Mutations of an antibody Fv on the strand and loop face of a biotin/lipoyl-binding carrier protein

The surface covered by the binder combines exposed strands with neighbouring loops. The strands offer the nonpolar Ile31, Met37 and Ile39 beside the charged Glu38, Arg40 and Lys42. The loops contribute Pro7, Met16 and Thr18, together with an acidic stretch around Asn24, Glu25 and Asp27. This surface belongs to the biotin/lipoyl-binding carrier protein from Chloroflexota, in a family whose members carry their cofactor on a lysine. All structures and binding outcomes described here are computed; none has been measured in a laboratory.

Target sequence: MTEVLSPITGSVWKIMATPGAQINEGDTIVILESMKMEIRVKSPHNGKIIEIRVKEGDSILEGDVIAIVEH

The binder is an antibody Fv, with residues numbered sequentially along each chain.

Starting sequences: VH: EVQLVESGGGLIQPGGSLRLSCVVSGFSLSKYEMSWIRQAPGKGLEWVSVISRRGGTNYADSVKGRFTISRDSSQNTLYLQMNSLRAEDTAVYYCAREGSDKDAWGQGTLVTVSS VL: DIQMTQSPSPLSASVGDRVTITCQASQDILNYLNWYQQKPGKAPKLLIHDASSLQAGVPSRFSGSGSGTDFTFTISSLQPEDIATYYCQQEFTVNVTFGGGTKVEIK

Co-folded model of the target and the binder:
């Protein structure tokens, strides 16, 4: 199980992945917004999304767990 | 076998419009993030636009408001509608399937914008 | 947008040489950096993703390293078929940007 962490402090703009679905390495899980930039959070490996711990509009901090992916 | 085939390029005058098509086979278009990337003759690569698996779109600043990416999943075809074309839009346009282990590109189609 | 500065360009080397290309991002992009090879008249081909991960079927003489802002692409022993232009590409932001490219030639 891999925890996918936020690389920045900001807000969750769009959730691109679905809990329980298969995901490819490099696929975008969410898009964050910080300082007028839209930032990708990519899956680190092929696998299954077990959980997405954020919702669109949430404030987040760098290092917060965004999702859990099973390899 | 994965294939991406672009078409619709050609010679057009400034201010004109073209629609590029990218017909894909060997995979379902809606299951991947898809992009258009262009390359001016003798120059480097420039990202143009992306459409996400869920249909969200984004554009390079140089084309925003003039170009529209779209897709028709029933025909496995990605589109780029290009309006208000300028000389600096002259390039080979590639469609590409995104994904670190699933990367695939078409052969490109040439768009020439010249008076 | 994130600026990607690539060097050297161009580069001439002999068969068997170690070739090193660098790419510098204008801000921290984690390891969200890819390397592409483009041969004349062909579409680009992804060689390395996430800074250091080789694509399947890519020869082991190709490697990548780095994180943050400074990245390196290496060909350990240059082969004649490696004549190409190499591009780095960040995908940390949705608005993707490429480096200017490094044309590698055999002298």
């Amino acid at each position: 199980m891999t925890e996918v962490l936020s690389p920045i402090t900001g807000s969750v703009w769009k959730i691109m992945a679905t809990p329980g679905a298969q995901i490819n390495e490099g696929d975008t899980i969410v898009i964050l917004e910080s300082m007028k930039m839209e930032i990708r959070v990519k899956s680190p490996h092929n696998g299954k999304i077990i959980e997405i711990r954020v919702k669109e509009g949430d404030s987040i901090l760098e290092g917060d767990v965004i999702a859990i992916v099973e390899h | 076998e994965v294939q991406l085939v672009e078409s619709g390029g050609g010679l057009i005058q400034p201010g004109g419009s073209l629609r590029l098509s990218c017909v894909v086979s060997g995979f379902s278009l809606s299951k991947y993030e898809m992009s258009w990337i262009r390359q001016a003759p003798g120059k480097g690569l420039e990202w143009v636009s992306v459409i996400s698996r869920r249909g969200g779109t984004n554009y390079a600043d140089s084309v925003k408001g003039r170009f529209t990416i779209s897709r028709d999943s029933s025909q496995n075809t990605l589109y780029l509608q290009m309006n208000s074309l300028r000389a600096e839009d002259t390039a080979v346009y590639y469609c590409a399937r995104e994904g670190s282990d699933k990367d695939a590109w078409g052969q490109g189609t040439l768009v020439t914008v010249s008076s | 947008d994130i600026q990607m500065t690539q060097s050297p360009s161009p580069l001439s080397a002999s068969v068997g040489d170690r070739v090193t290309i660098t790419c510098q991002a204008s801000q921290d992009i984690l390891n969200y950096l890819n390397w592409y090879q483009q041969k004349p008249g062909k579409a680009p081909k992804l060689l390395i993703h996430d800074a250091s991960s080789l694509q399947a079927g890519v020869p082991s003489r190709f490697s990548g390293s780095g994180s943050g802002t400074d990245f390196t692409f290496t060909i350990s022993s240059l082969q004649p078929e490696d004549i190409a232009t190499y591009y780095c590409q960040q995908e940390f932001t949705v608005n993707v940007t490429f480096g200017g490219g490094t044309k590698v030639e055999i002298k």

In the starting model, VH faces mainly the loops. Glu33 pairs with target Arg40 and Arg53 with Asp27, while Arg54 lies against Met16 and hydrogen-bonds to Thr18. VL covers the strands: Tyr32 and Glu91 hold Arg40 and Lys42, Phe92 rests on Ile39, and Val94 lies against Ile31 and Glu38. Each mutant below combines mutations, so its outcome belongs to the combination.

If VH Glu33→His + VL Glu91→Leu is tested, it is predicted to come out far behind the current lead, here the starting design. Glu33, in CDR-H1, forms a salt bridge with target Arg40; Glu91, in CDR-L3, forms one with Lys42 and also meets Arg40 through its backbone. The mutant yields no reliable model of the complex. A likely reason is the removal of two negative charges from a basic patch. The lead is unchanged.

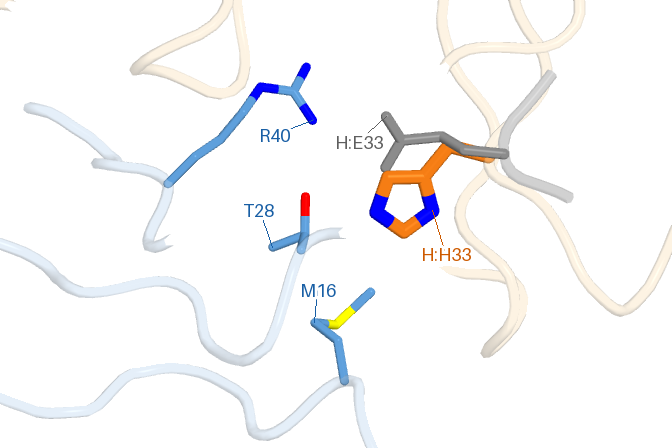
VH Glu33→His, laid onto the earlier design's pose, near target Met16, Thr28 and Arg40, with the old side chain gray, the new one orange and the target blue. Each close-up shows one of several predicted models, with close polar atoms joined by dashes; a bond that most other predictions lack is treated as absent in the text.

The predicted grip of the VH Ser100→Thr + VL Tyr32→His + VL Glu91→Gly variant on the target loosens greatly. Ser100, in CDR-H3, touches target Glu25. Tyr32, in CDR-L1, covers Arg40 and Lys42, and its side chain hydrogen-bonds to the backbone of Lys42. The new contacts cannot be read with confidence, but glycine at 91 lacks the charge that pairs with Lys42, which probably contributes. The lead stays as it was.

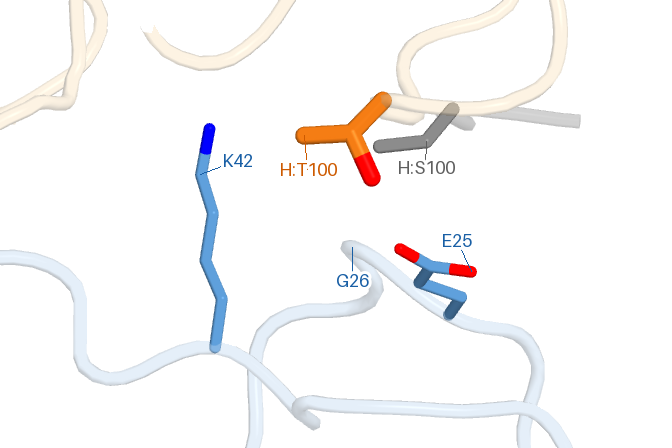
VH Ser100→Thr beside target Glu25, Gly26 and Lys42.

Should VH Gly99→Ser + VL Tyr32→Trp + VL Phe92→Leu be made, recognition of the target is expected to deteriorate plainly. VH Gly99 makes only slight contact with target Glu25. VL Phe92, in CDR-L3, covers Ile39 and pairs backbone to backbone with Arg40, beside the Tyr32 contacts already described. No dependable replacement contacts emerge. Tryptophan keeps an aromatic surface but lacks tyrosine's hydroxyl, and leucine lacks an aromatic ring; either change may matter. None of the three is kept.

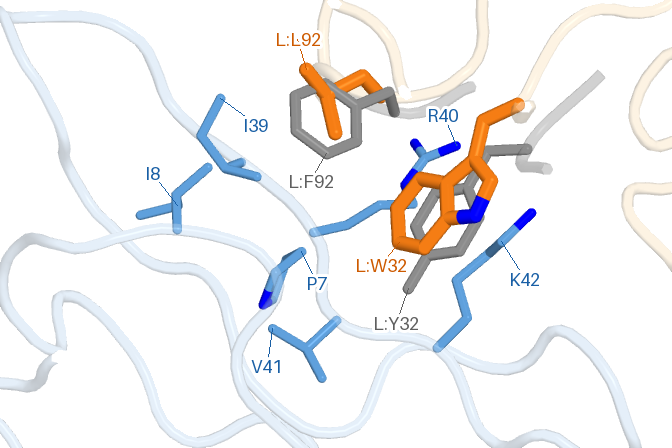
VL Phe92→Leu and Tyr32→Trp near target Pro7, Ile8, Ile39, Arg40, Val41 and Lys42.

The VH Arg53→Trp + VH Asp101→His + VL His49→Lys form of the binder is predicted to grip the target about as tightly as the current lead. In CDR-H2, Arg53 gives up its salt bridge with target Asp27, and Trp53 lies against Ala17 and Thr18 instead. His101, in CDR-H3, loses the slight contacts of Asp101, and framework Lys49 remains marginal, near Glu25 and Gly26. New nonpolar contact may offset the lost ion pair. The mutations are not carried forward.

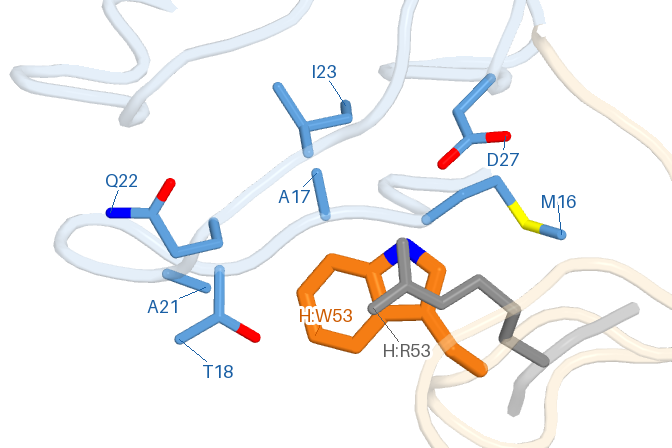
VH Arg53→Trp near target Met16, Ala17, Thr18, Ala21, Gln22, Ile23 and Asp27.

The VH Arg53→Asn + VL Tyr32→Arg variant is likely, by prediction, to bind the target far less avidly than the current lead. In that lead Arg53 pairs with target Asp27, while Tyr32 covers Arg40 and Lys42. The altered interface cannot be modelled with confidence. Arginine at VL 32 would bring positive charge towards two basic target residues, a plausible source of repulsion, while asparagine cannot replace the charge at VH 53. The lead is retained.

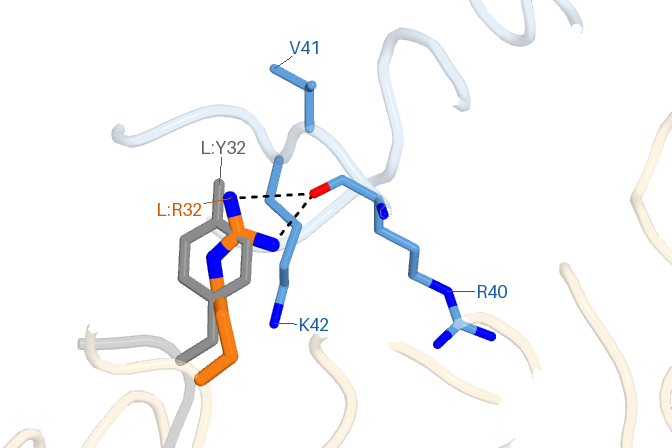
VL Tyr32→Arg beside target Arg40, Val41 and Lys42.

If VH Ser100→Gln + VL Tyr32→Phe is tested, it is predicted to fall far behind the current lead. Ser100 lies against target Glu25, and Tyr32 combines aromatic cover over Arg40 and Lys42 with its hydrogen bond to the backbone of Lys42. Phenylalanine retains the ring but cannot make that side-chain hydrogen bond, which may explain part of the loss. The bulkier Gln100 may also contribute, though no trustworthy pose shows how. Neither mutation is adopted.

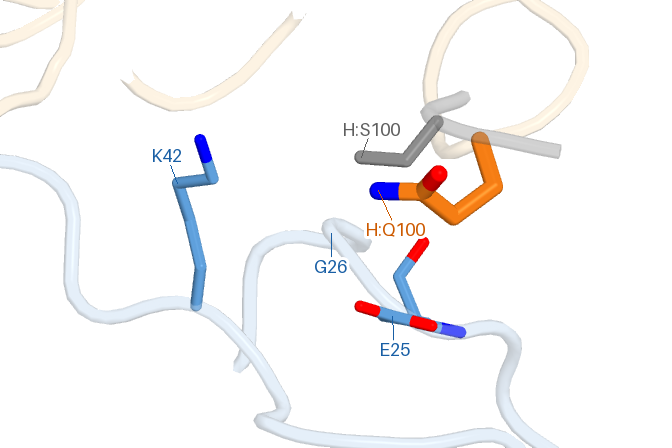
VH Ser100→Gln near target Glu25, Gly26 and Lys42.

The predicted grip of the VH Ser28→Thr + VH Asp101→Tyr variant on the target tightens. Residue 28, in CDR-H1, makes no steady target contact before or after. Asp101 sits loosely near target Asn24, Glu25 and Asn46; Tyr101 keeps only a slight contact with Asn24. The contacts therefore explain little, though removing a negative charge from the neighbourhood of Glu25 may help. Both mutations are carried forward, and this mutant becomes the current lead.

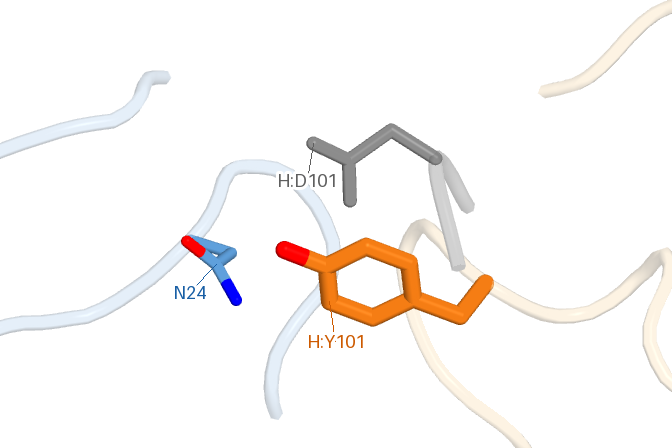
VH Asp101→Tyr near target Asn24, with the old binder laid onto the new pose.

Should VH Tyr101→Leu + VL Phe92→Tyr + VL Thr93→Lys be made, recognition of the target is expected to deteriorate severely. Tyr101 contributes a slight contact with target Asn24, Phe92 covers Ile39, and Thr93 hydrogen-bonds to Arg40 through its backbone. The resulting contacts are unresolved. Lysine at 93 would add positive charge close to Arg40, and tyrosine at 92 would add a polar group beside Ile39; both are plausible penalties. The previous lead stands.

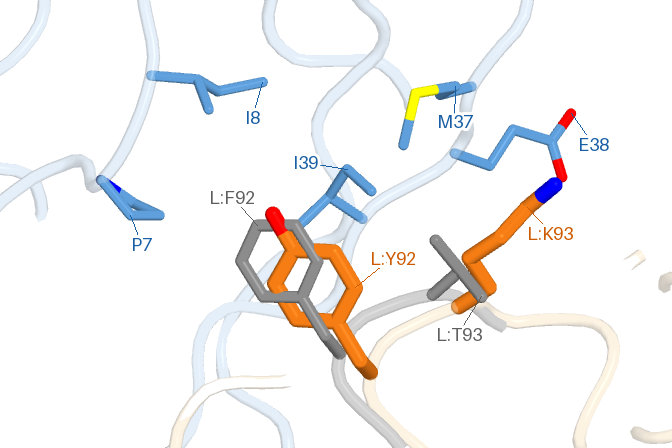
VL Phe92→Tyr and Thr93→Lys near target Pro7, Ile8, Met37, Glu38 and Ile39.

The VL Gln27→Leu + VL Phe92→Trp + VL Val94→Glu form of the binder is predicted to grip the target less tightly. Leu27, in CDR-L1, keeps the contact with target Met37, and Trp92 extends from Ile39 to Pro7 and Ile8. Glu94 keeps Ile31 and the backbone pairing with Glu38, and gains a backbone hydrogen bond to Arg40, but places like charge beside Glu38. That repulsion may outweigh the gains; Leu30 also loses Pro7, and Glu91 its packing on Lys42. The lead is unaltered.

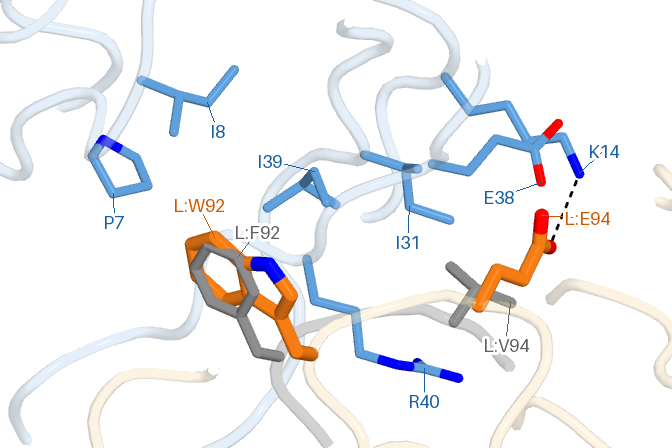
VL Phe92→Trp and Val94→Glu near target Pro7, Ile8, Lys14, Ile31, Glu38, Ile39 and Arg40.

The VH Ser100→Ala + VL Phe92→Leu variant is likely, by prediction, to bind the target less avidly than the current lead. Ala100 retains the loose contacts of Ser100 with target Asn24, Glu25 and Asp27, and approaches Gly26. Leu92 still covers Ile39 and pairs with the backbone of Arg40. Glu91 no longer packs on Lys42, but the contacts do not fully explain the loss; the missing aromatic ring at 92 may contribute. Neither change is retained.

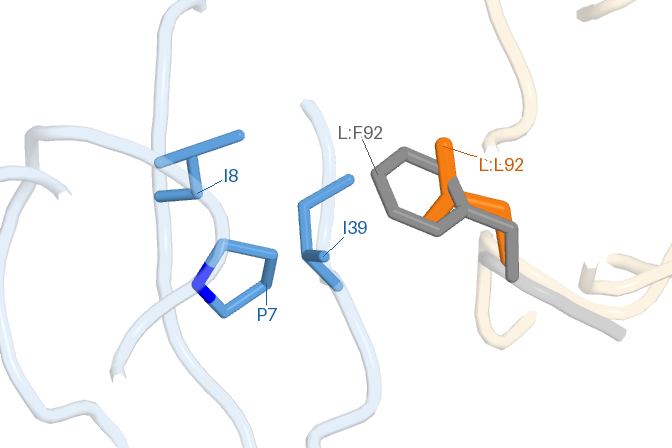
VL Phe92→Leu beside target Pro7, Ile8 and Ile39.

If VH Gly56→Gln + VL Val94→Gly is tested, it is predicted to come out far behind the current lead. Gly56, in CDR-H2, has no steady contact with the target. Val94 covers target Ile31 and Glu38 and shares a backbone pairing with Glu38. The mutant gives no dependable interface, but glycine removes the nonpolar side chain facing Ile31, a likely part of the cost. The lead persists.

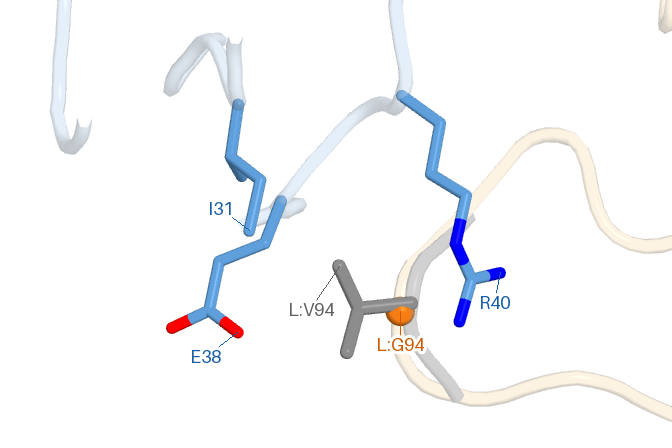
VL Val94→Gly, laid onto the earlier design's pose, near target Ile31, Glu38 and Arg40.

The predicted grip of the VH Glu33→Tyr + VL Val94→Glu variant on the target loosens greatly. In the current lead, Glu33 lies only loosely near target Thr28 and Arg40, whereas Val94 covers Ile31 and Glu38. No pose of the mutant is reliable. The pair removes negative charge near Arg40 and adds it near Glu38, so both changes plausibly run against the target's charges. Neither enters the lead.

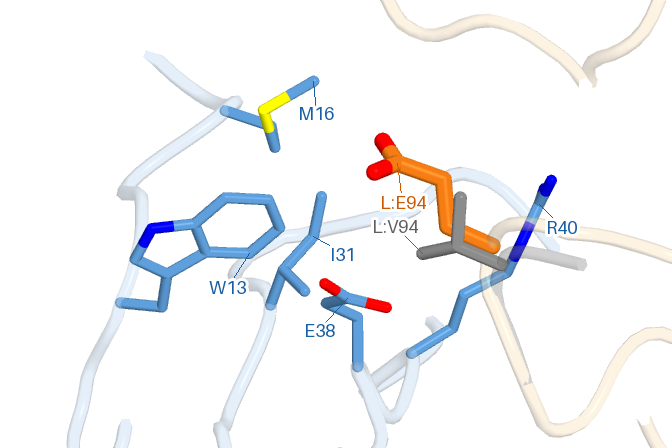
VL Val94→Glu near target Trp13, Met16, Ile31, Glu38 and Arg40.

Should VL Thr93→Gln + VL Val94→Glu be made, recognition of the target is expected to deteriorate severely. Gln93 exchanges the backbone hydrogen bond with target Arg40 for contact with Met37. Glu94 keeps its backbone pairing with Glu38 and gains a backbone hydrogen bond to Arg40, but loses the cover over Ile31. Glu91 also loses its packing on Lys42. Like charge beside Glu38 again offers a reasonable explanation. The lead remains in place.

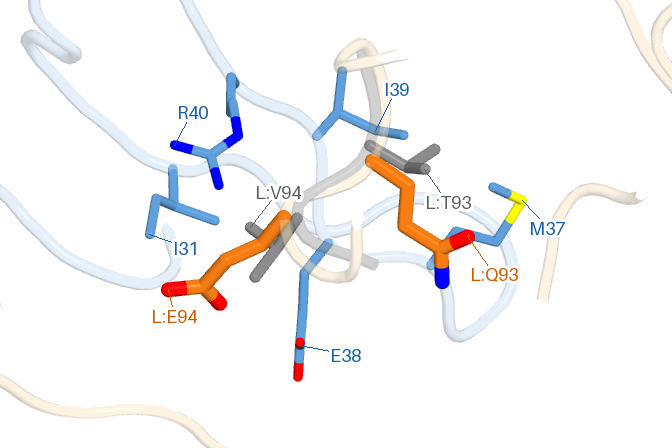
VL Val94→Glu and Thr93→Gln near target Ile31, Met37, Glu38, Ile39 and Arg40.

The VH Ser52→Phe + VL Glu91→Asp form of the binder is predicted to grip the target far more tightly. Ser52, in CDR-H2, barely reaches target Met16; Phe52 covers both Met16 and Ile31. Asp91 preserves the salt bridge with Lys42 and the backbone hydrogen bond to Arg40, although it loses packing on Lys42. VH Asn58 also loses its hydrogen bond to Glu38. Added nonpolar contact at 52 is a likely contributor, but the two mutations are not separated. Both enter the new lead.

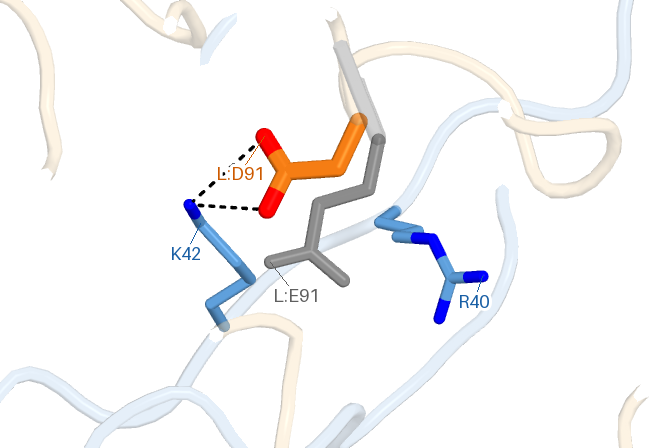
VL Glu91→Asp beside target Arg40 and Lys42.

The VH Arg53→Lys + VL Asp50→Asn variant is likely, by prediction, to bind the target about as well as the current lead. Lys53 keeps the salt bridge with target Asp27 but loses the side-chain hydrogen bond to the backbone of Gln22. Asn50, in CDR-L2, loses the salt bridge with Lys42, and Asp91 its backbone hydrogen bond to Arg40. The retained positive charge at 53 may soften these losses, though the contacts alone would suggest a poorer result. The lead does not change.

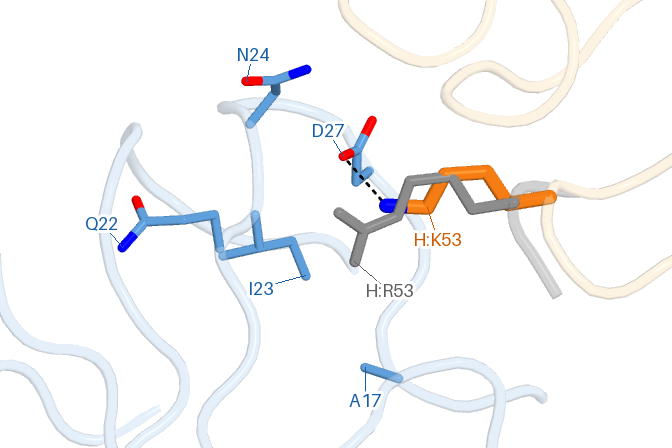
VH Arg53→Lys near target Ala17, Gln22, Ile23, Asn24 and Asp27.

If VH Tyr101→Trp + VL Phe92→Trp + VL Val94→Ser is tested, it is predicted to come out far behind the current lead. Trp101 keeps target Glu25 but loses Gly26, while Trp92 adds Pro7 and Ile8 to its contact with Ile39. Ser94 keeps its backbone hydrogen bonds and gains a side-chain one to Glu38, yet no longer covers Ile31. The loss of nonpolar surface at 94 may outweigh the gains. All three mutations are set aside.

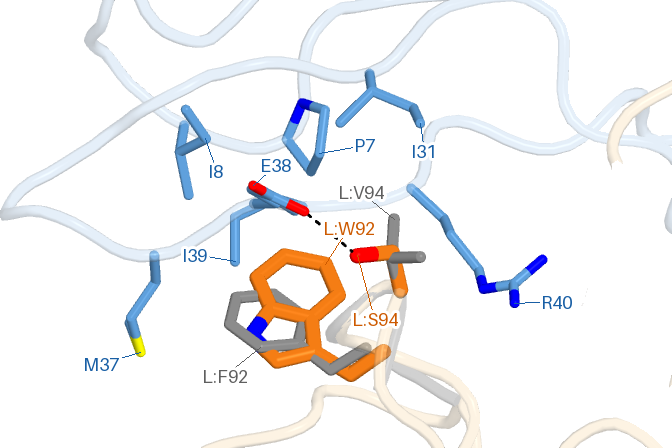
VL Phe92→Trp and Val94→Ser near target Pro7, Ile8, Ile31, Met37, Glu38, Ile39 and Arg40.

The predicted grip of the VH Lys31→Ser + VH Arg54→Lys + VL Asn95→Leu variant on the target tightens. Ser31, in CDR-H1, loses a backbone hydrogen bond to target Asn24. Lys54 keeps Met16 but gives up Thr18, and residue 95, in CDR-L3, has no steady contact in either form. Elsewhere, Arg53 exchanges the backbone of Gln22 for that of Met16, and Asn58 regains Glu38; Tyr101 loses Gly26, and Val94 its backbone hydrogen bond to Arg40. These mixed changes do not identify a single cause. All three mutations join the lead.

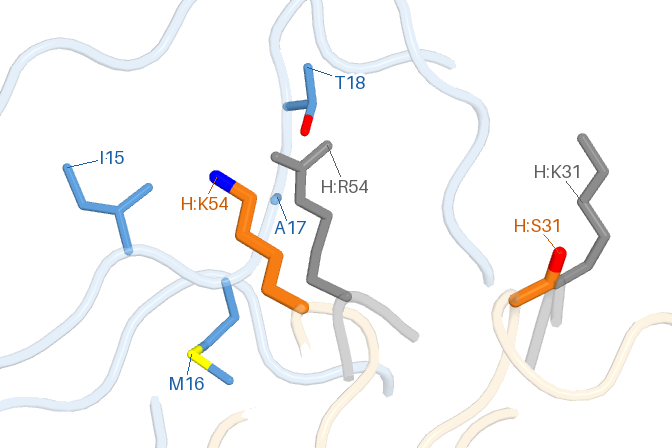
VH Arg54→Lys and Lys31→Ser near target Ile15, Met16, Ala17 and Thr18.

This last mutant is the overall best, and its predicted binding is far stronger than that of the starting design. It carries VH Ser28→Thr, Lys31→Ser, Ser52→Phe, Arg54→Lys and Asp101→Tyr, with VL Glu91→Asp and Asn95→Leu.

Final sequences: VH: EVQLVESGGGLIQPGGSLRLSCVVSGFTLSSYEMSWIRQAPGKGLEWVSVIFRKGGTNYADSVKGRFTISRDSSQNTLYLQMNSLRAEDTAVYYCAREGSYKDAWGQGTLVTVSS VL: DIQMTQSPSPLSASVGDRVTITCQASQDILNYLNWYQQKPGKAPKLLIHDASSLQAGVPSRFSGSGSGTDFTFTISSLQPEDIATYYCQQDFTVLVTFGGGTKVEIK

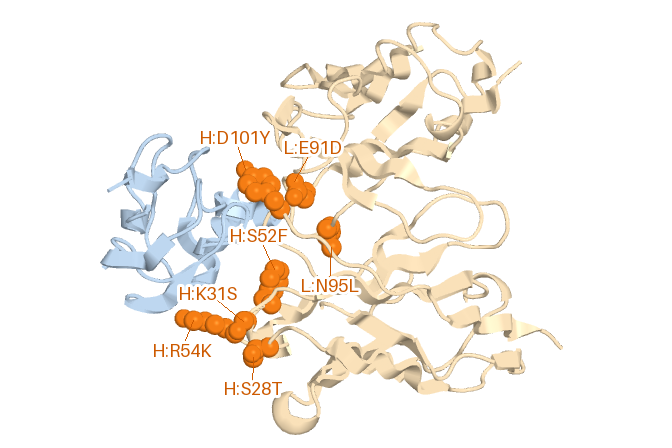
The whole final complex, with the target pale blue, the binder pale orange and the side chains that differ from the start shown as orange spheres.

Taken together, the predictions favor a binder that matches the target's charges and covers its nonpolar patches. Near target Arg40 and Lys42, they favor acidic side chains at VH 33 and VL 91: Asp91 is accepted within an improved pair, whereas the mutants with neutral residues there fare badly. VL Asp50 also pairs with Lys42, but appears less critical. VL Tyr32 suits this basic edge through its ring and hydroxyl; every mutant that replaces it does worse, always alongside other mutations.

On the strands, VL 94 calls for a compact nonpolar residue such as valine against Ile31. Glutamate brings like charge to Glu38, while glycine and serine give up nonpolar surface. Phenylalanine remains the favored choice at VL 92, since even tryptophan's wider contacts accompany poorer predictions. At VH 52, phenylalanine suits Met16 and Ile31, though its share of the gain is unresolved.

Towards the acidic loops, a positive charge at VH 53 matches Asp27, but the level result with tryptophan shows that it is not strictly required. Tyrosine is the best-supported choice at VH 101, where it finally contacts Glu25. The main things to avoid are added positive charge facing Arg40 and Lys42, added negative charge beside Glu38, and the loss of nonpolar cover over Ile31. Because the mutations were tested in combination, the weight of each position remains an inference.